# Side-chain replacements in a minibinder against acylphosphatase

Target, acylphosphatase: MPNSTPQSQLIRAHVFVTGRVQGVGFRYSTVDTASQLGLTGWVRNLPDGRVEAVFEGVRDIVEDMVRWCHAGPPAAVVQDVAVEYEEPEGLRGFEVKRLVK

Starting minibinder: SEDDDPESDEEIIALAARAARENSVLRRLFDELGSFKGLVEAFLEDKDLLGYIRDKIGGFSMAQSRRALRRWVESQ

Structure prediction before any mutation:
């Protein structure tokens, strides 16, 4: 049985990734990694070339995901990861904002 | 480009098909798109997705993979 975390124990990281991060599999590797870690949220490409994501989950796991974003998939060259912590919304699942319905 | 060979094309297609069966992200996309041809068309339309699959199958460049997939779709 999956263990869902009550919303009051969640944190939310709002992340912007700068670098050579579009066209390199970043969005799809993000959903793969976030799902393996049990995080909820979403990821999208921005028109300015950045990747934007939101991760909700237990603090230590969210911090692991942010650490992963500093590396990204093999073809990515990450120059910066900007993180802002927000109140969790209780998101369900992990969505790629283009292909996930 | 005509410098690729048919055996490399066949290998790229076979590896993509195997990835679509075994990789959870690609399997979900396959289910949404309804066919392997639809999935290959998505690879050709979304450079980020092409990069993801190329990383999973390895051994071929982005350009080589794209050309093989395009030739395969055109032959369907």

Every structure and binding outcome here is a computational prediction, not a measurement.

## Round 1

Q: Binder D55 sits in helix 4 of the starting design, which has no reliable placement on the target. Which direction does predicted binding move with D55L?

A: Nowhere; it stays about flat. Trading this charge for a hydrophobic side chain leaves the placement unresolved, and the starting design remains the current lead.

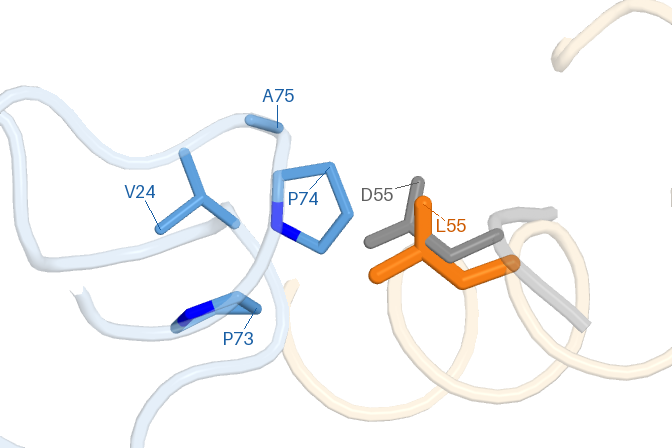
D55L near target V24, P73, P74 and A75, with the old side chain gray, the new one orange and target residues blue. These views use one predicted model apiece and draw its polar contacts as dashes; only those that persist from model to model count as bonds in the text.

## Round 2

Q: Binder G51, also in helix 4, has no assignable contacts. Hypothetically, would G51A make the modelled binding worse or better?

A: Far better, and this variant becomes the current lead. The binder now docks in a defined way, with A51 against target V24. The added methyl probably supplies a small hydrophobic contact while steadying the helix, since alanine favors helices much more than glycine does.

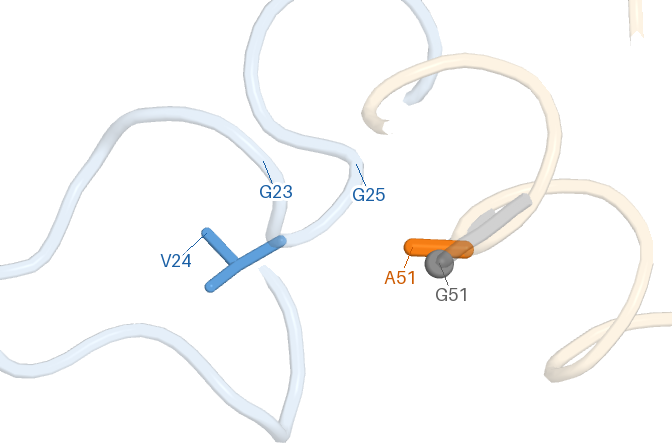
G51A beside target G23, V24 and G25.

## Round 3

Q: In binder helix 4, D48 hydrogen-bonds to the target backbone from G23 through R27, rests against G23, G25, R27 and Y28, and forms a salt bridge with R27. Binder K56 pairs with target D32. Is D48P+K56A predicted to be a stronger or weaker binder than the current lead?

A: Much weaker, with no dependable docking. Both salt-bridging groups are gone, and proline cannot reproduce aspartate's hydrogen bonds. Either replacement could contribute.

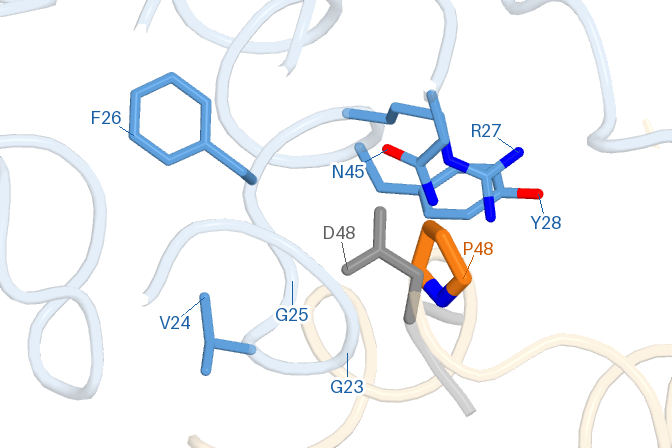
D48P, overlaid on the earlier design's pose, near target G23 through Y28.

## Round 4

Q: Binder A51 rests on target V24, while binder D55 grazes target V24 and P74. Which direction does predicted binding move with A51G+D55H?

A: Sharply downward, and the placement becomes uncertain again. Restoring the starting glycine is probably enough to explain this, so histidine's own effect is unknown.

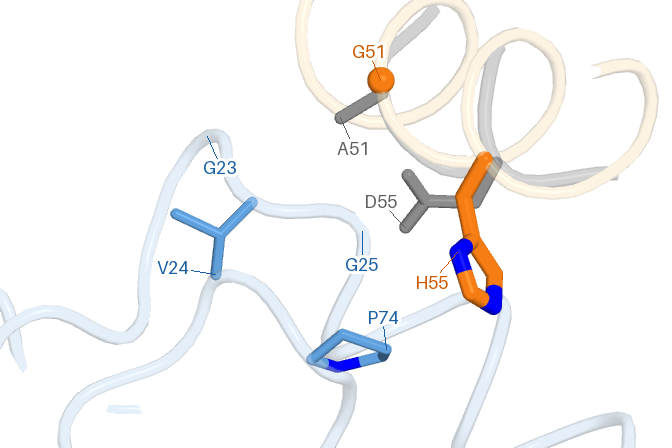
A51G+D55H near target G23, V24, G25 and P74.

## Round 5

Q: Binder D48 holds the target's G23–R27 backbone and pairs with its R27 side chain. Would D48S alone be expected to make binding worse or better?

A: Far worse. S48 still touches target G23 and Y28 and hydrogen-bonds to the G25 backbone, but the salt bridge and the rest of the network disappear. A short, neutral hydroxyl apparently cannot replace a carboxylate where backbone NH groups and an arginine invite negative charge.

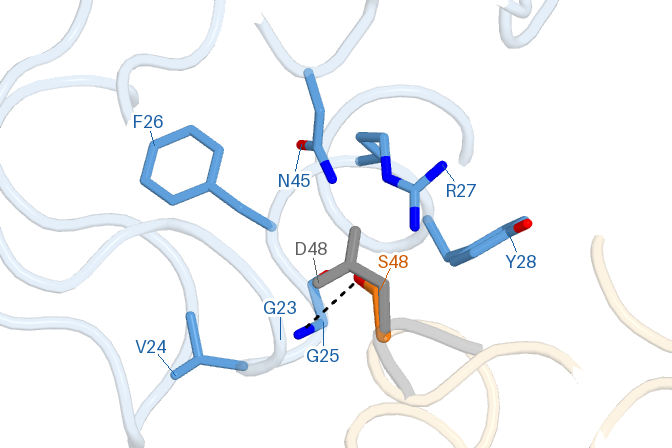
D48S beside target G23 through Y28.

## Round 6

Q: R28, in binder helix 2, hydrogen-bonds to the backbone of target F94. Y52, in binder helix 4, lies against target Y28, S29 and D32 and hydrogen-bonds to D32. Is R28L+Y52E predicted to be stronger or weaker than the current lead?

A: Much weaker, with no credible placement. Leucine's side chain cannot hydrogen-bond, and glutamate would trade aromatic packing for a negative charge near target D32. Both are plausible causes.

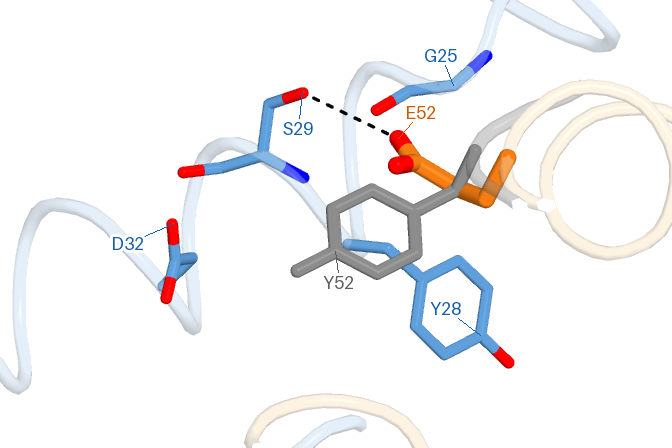
Y52E near target G25, Y28, S29 and D32.

## Round 7

Q: E45, in binder helix 3, has no lasting target contact, while L49, in helix 4, leans on target Y28. Which direction does computed binding move with E45Y+L49I?

A: Steeply downward. Y45 finds no steady partner and I49 still meets target Y28. However, binder D46 loses its hydrogen bond to that tyrosine, and binder D48 loses those to the backbone of target F26 and R27. Isoleucine's branching near the backbone may displace these neighbors, though its effect is not isolated.

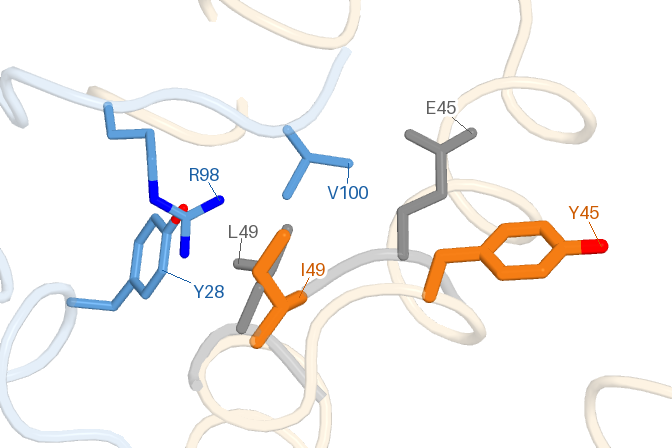
E45Y+L49I with target Y28, R98 and V100.

## Round 8

Q: V25, in binder helix 2, nestles against target Y28, V31 and D32, and binder L49 also contacts that tyrosine. Hypothetically, would V25L+L49Y make modelled binding worse or better?

A: Far worse. No trustworthy complex emerges. Both replacements add bulk, so crowding around target Y28 is a reasonable inference.

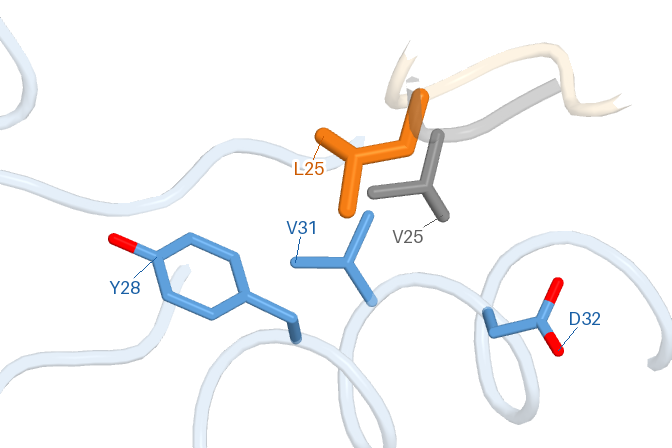
V25L beside target Y28, V31 and D32.

## Round 9

Q: Binder D48 grips the target's G23–R27 backbone, and binder A51 meets target V24. Is D48Y+A51I expected to be stronger or weaker than the current lead?

A: Much weaker, without a settled placement. Tyrosine removes the carboxylate, and both larger side chains may hold helix 4 away from the target loop.

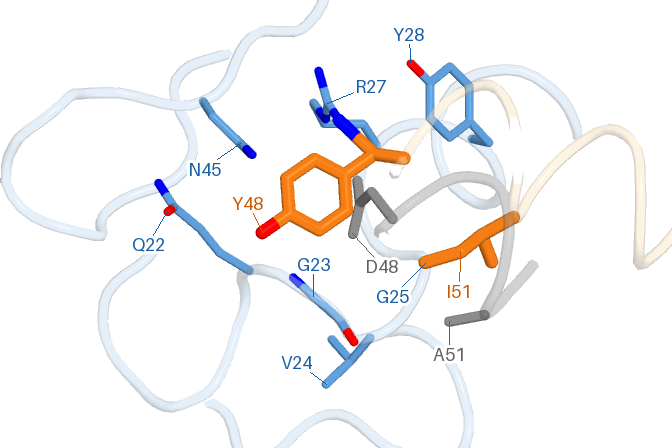
D48Y+A51I near target G23, V24, G25, R27 and Y28.

## Round 10

Q: K47, at the start of binder helix 4, touches target G23. Binder Y52 covers target Y28, S29 and D32. Which direction does predicted binding move with K47T+Y52Q?

A: Far downward, and the docking is no longer reliable. Glutamine can hydrogen-bond but lacks tyrosine's broad ring, which may matter against the target helix. Threonine could also contribute.

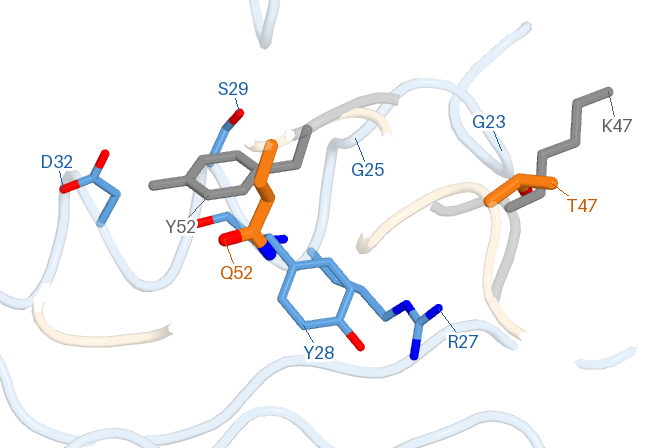
K47T+Y52Q, overlaid on the earlier design's pose, near target G23, Y28, S29 and D32.

## Round 11

Q: N23, in a binder loop, brushes target D32, and binder E45 has no steady target partner. Would N23Y+E45Y be expected to make binding worse or better?

A: Worse. Y23 still only brushes target D32, Y45 gains no lasting contact, and binder V25 loses its packing against D32. The added rings seem to offer no useful surface, and one may disturb the existing fit.

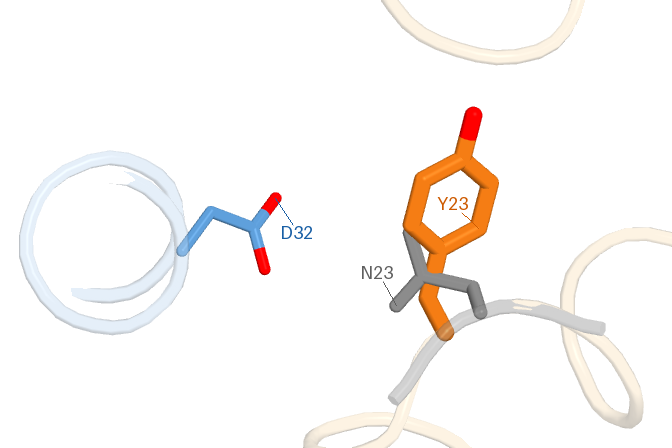
N23Y near target D32.

## Round 12

Q: D46, in the binder loop before helix 4, forms a salt bridge with target R27 and a hydrogen bond with target Y28. Is D46I predicted to be stronger or weaker than the current lead?

A: Much weaker. This replacement alone leaves the binder without a clear placement. Isoleucine can make neither polar interaction, which suggests that they help orient the binder.

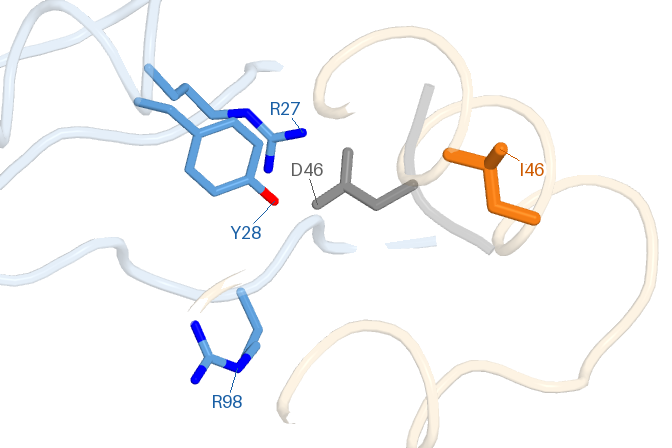
D46I near target R27, Y28 and R98.

## Round 13

Q: E7, in binder helix 1, has no persistent target contact, while binder R28 hydrogen-bonds to the backbone of target F94. Which direction does computed binding move with E7D+R28A?

A: Downward. Neither new residue engages the target steadily. Losing arginine's long reach to F94 is the likelier cause, although E7D is not tested separately.

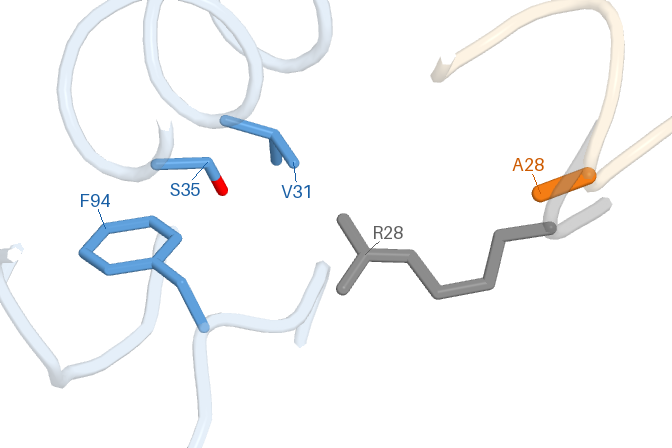
R28A near target V31, S35 and F94.

## Round 14

Q: L29, in binder helix 2, lightly touches target Y28, and binder D48 bonds to the target's G23–R27 backbone. Hypothetically, would L29N+D48L make modelled binding worse or better?

A: Far worse, with no convincing docked arrangement. Leucine roughly resembles aspartate in shape but would probably leave the target's backbone NH groups without a partner. The share due to L29N is unknown.

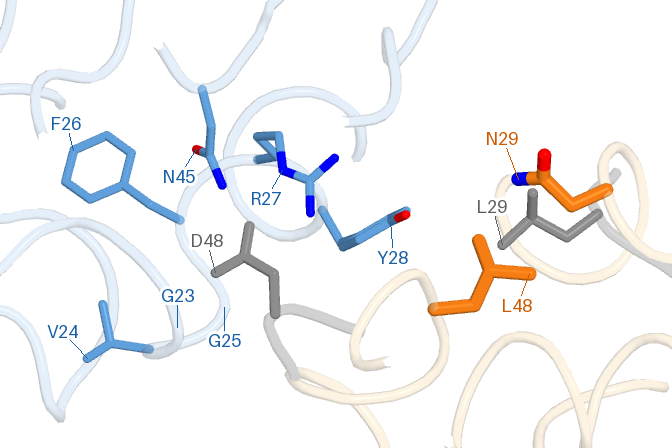
L29N+D48L, overlaid on the earlier design's pose, near target G23 through Y28.

## Round 15

Q: Binder L49 and A51 rest against target Y28 and V24, respectively. Is L49N+A51Y predicted to be stronger or weaker than the current lead?

A: Much weaker, and its position on the target is uncertain. Asparagine makes a hydrophobic contact point polar, while tyrosine may be too large for a space that suits a methyl group.

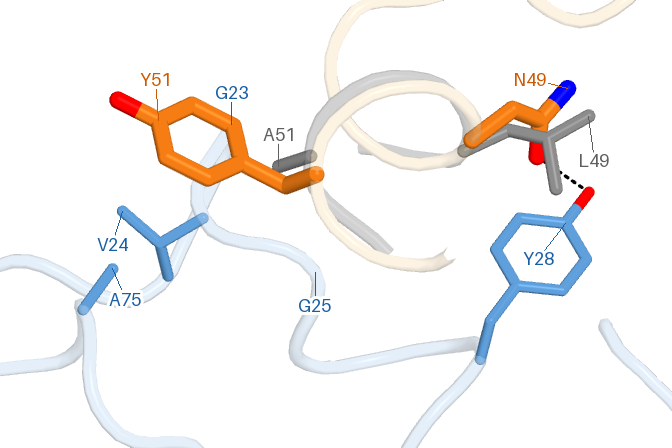
L49N+A51Y near target G23, V24, G25, Y28 and A75.

## Round 16

Q: Binder K47 lies against target G23, and binder K56 forms a salt bridge with target D32. Which direction does predicted binding move with K47D+K56V?

A: Upward, and both replacements enter the current lead. D47 only skims target G23 and V56 has no steady target contact, so the contacts do not explain the gain. Aspartate may stabilize the start of helix 4, where negative charge is generally favorable. The K56 salt bridge is dispensable here, pointing toward D48P as the main problem in round 3.

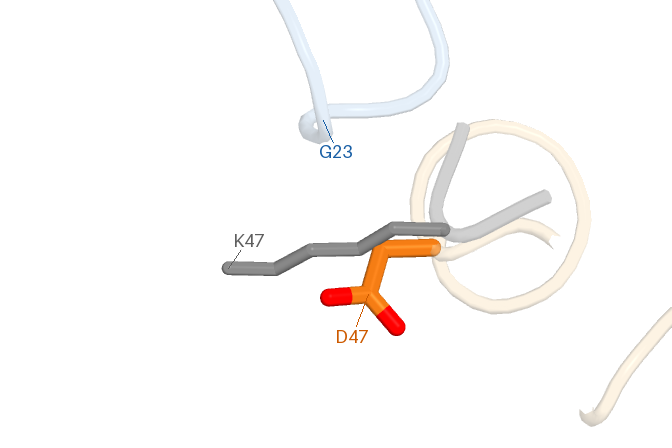
K47D beside target G23.

## Round 17

Q: F43 and E45, in binder helix 3, make no sustained contact with the target. Would F43M+E45M be expected to make binding worse or better?

A: Better, and this variant becomes the current lead. Neither methionine touches the target consistently, so direct contacts offer no explanation. A change in the binder's own packing is possible, but neither replacement can be credited alone.

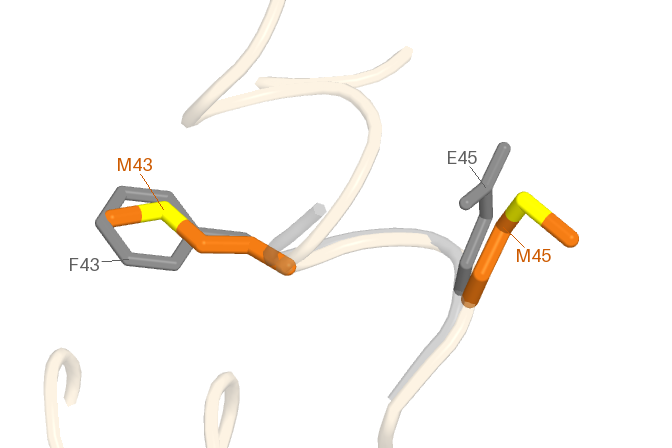
F43M+E45M, with no target residue close enough to be drawn.

## Round 18

Q: Binder V25 fits against target Y28, V31 and D32, while binder D47 skims target G23. Is V25T+D47A predicted to be stronger or weaker than the current lead?

A: Much weaker. T25 only grazes the residues valine fitted against, and A47 keeps a faint contact with target G23. Exchanging a methyl for a hydroxyl probably loosens the hydrophobic fit, though losing aspartate at the helix start may also matter.

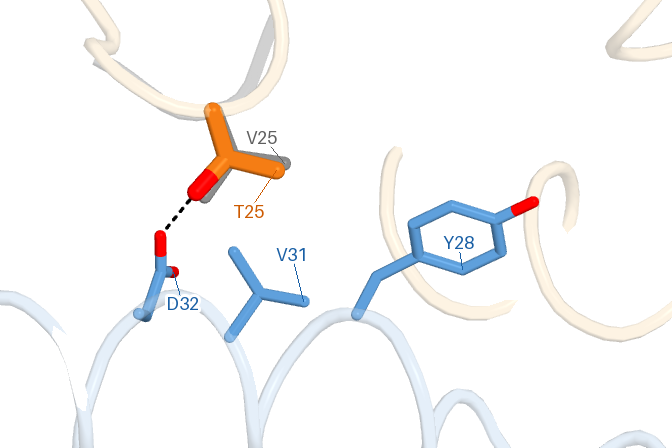
V25T beside target Y28, V31 and D32.

## Round 19

Q: Binder D48 engages the target's G23–R27 backbone and R27 side chain, while binder Y52 contacts target Y28, S29 and D32. Which direction does computed binding move with D48H+Y52Q?

A: Sharply downward, with no reliable placement, so the current lead stands. Losing the carbolxyate and the tyrosine ring together likely weakens the hold on both the target loop and the adjoining helix.

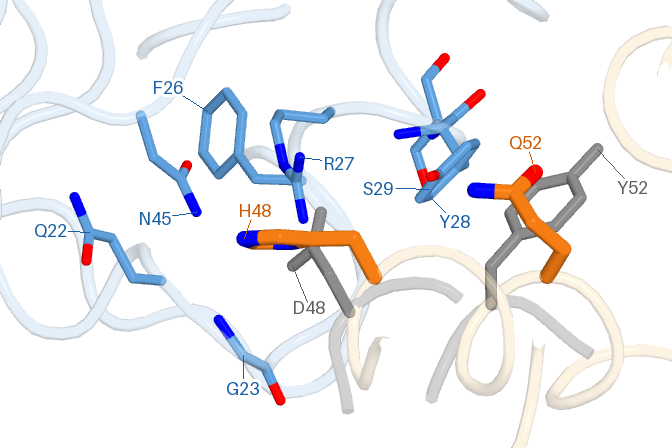
D48H+Y52Q, overlaid on the earlier design's pose, near target G23, F26, R27, Y28 and S29.

## What this target wants from a binder

The best design in the series carries F43M+E45M+K47D+G51A+K56V. It is predicted to bind far better than the start, with a confidently modelled interface.

Final sequence: SEDDDPESDEEIIALAARAARENSVLRRLFDELGSFKGLVEAMLMDDDLLAYIRDVIGGFSMAQSRRALRRWVESQ

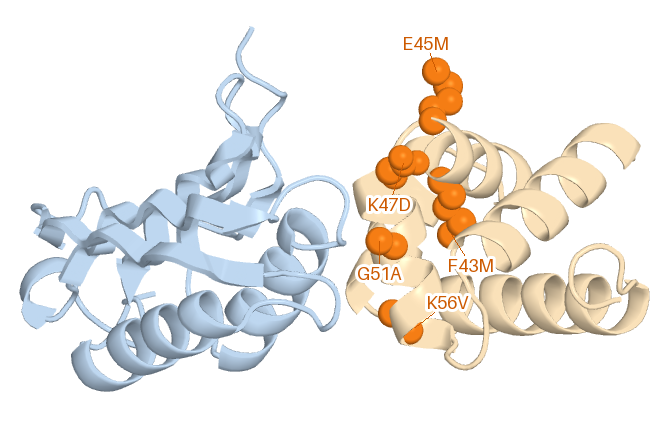
The whole final complex, with the target pale blue, the binder pale orange and side chains that differ from the start as orange spheres.

The predictions favor aspartate at binder position 48, facing the target's G23–R27 backbone and R27 side chain, and another at 46 for target R27 and Y28. Alanine at binder position 51, against target V24, is strongly preferred to glycine. Single replacements support each of these choices.

Around this polar center, the predictions favor close hydrophobic packing on target Y28 from binder V25, L29, L49 and Y52. Hydrogen bonds from binder Y52 to target D32 and from binder R28 to the target F94 backbone extend the interface. Evidence for these positions comes from paired replacements and is less certain. Binder D55 also rests on target P74 in the final model, though no preference is established there. The pairs K47D+K56V and F43M+E45M are favored despite making little direct contact.

The predictions argue against removing the carboxylate at binder position 46 or 48 and against glycine at 51. More tentatively, they disfavor extra bulk at 25, 49 or 51, polar side chains at 25 or 49, altered branching at 49, and losing either the tyrosine at 52 or the arginine at 28.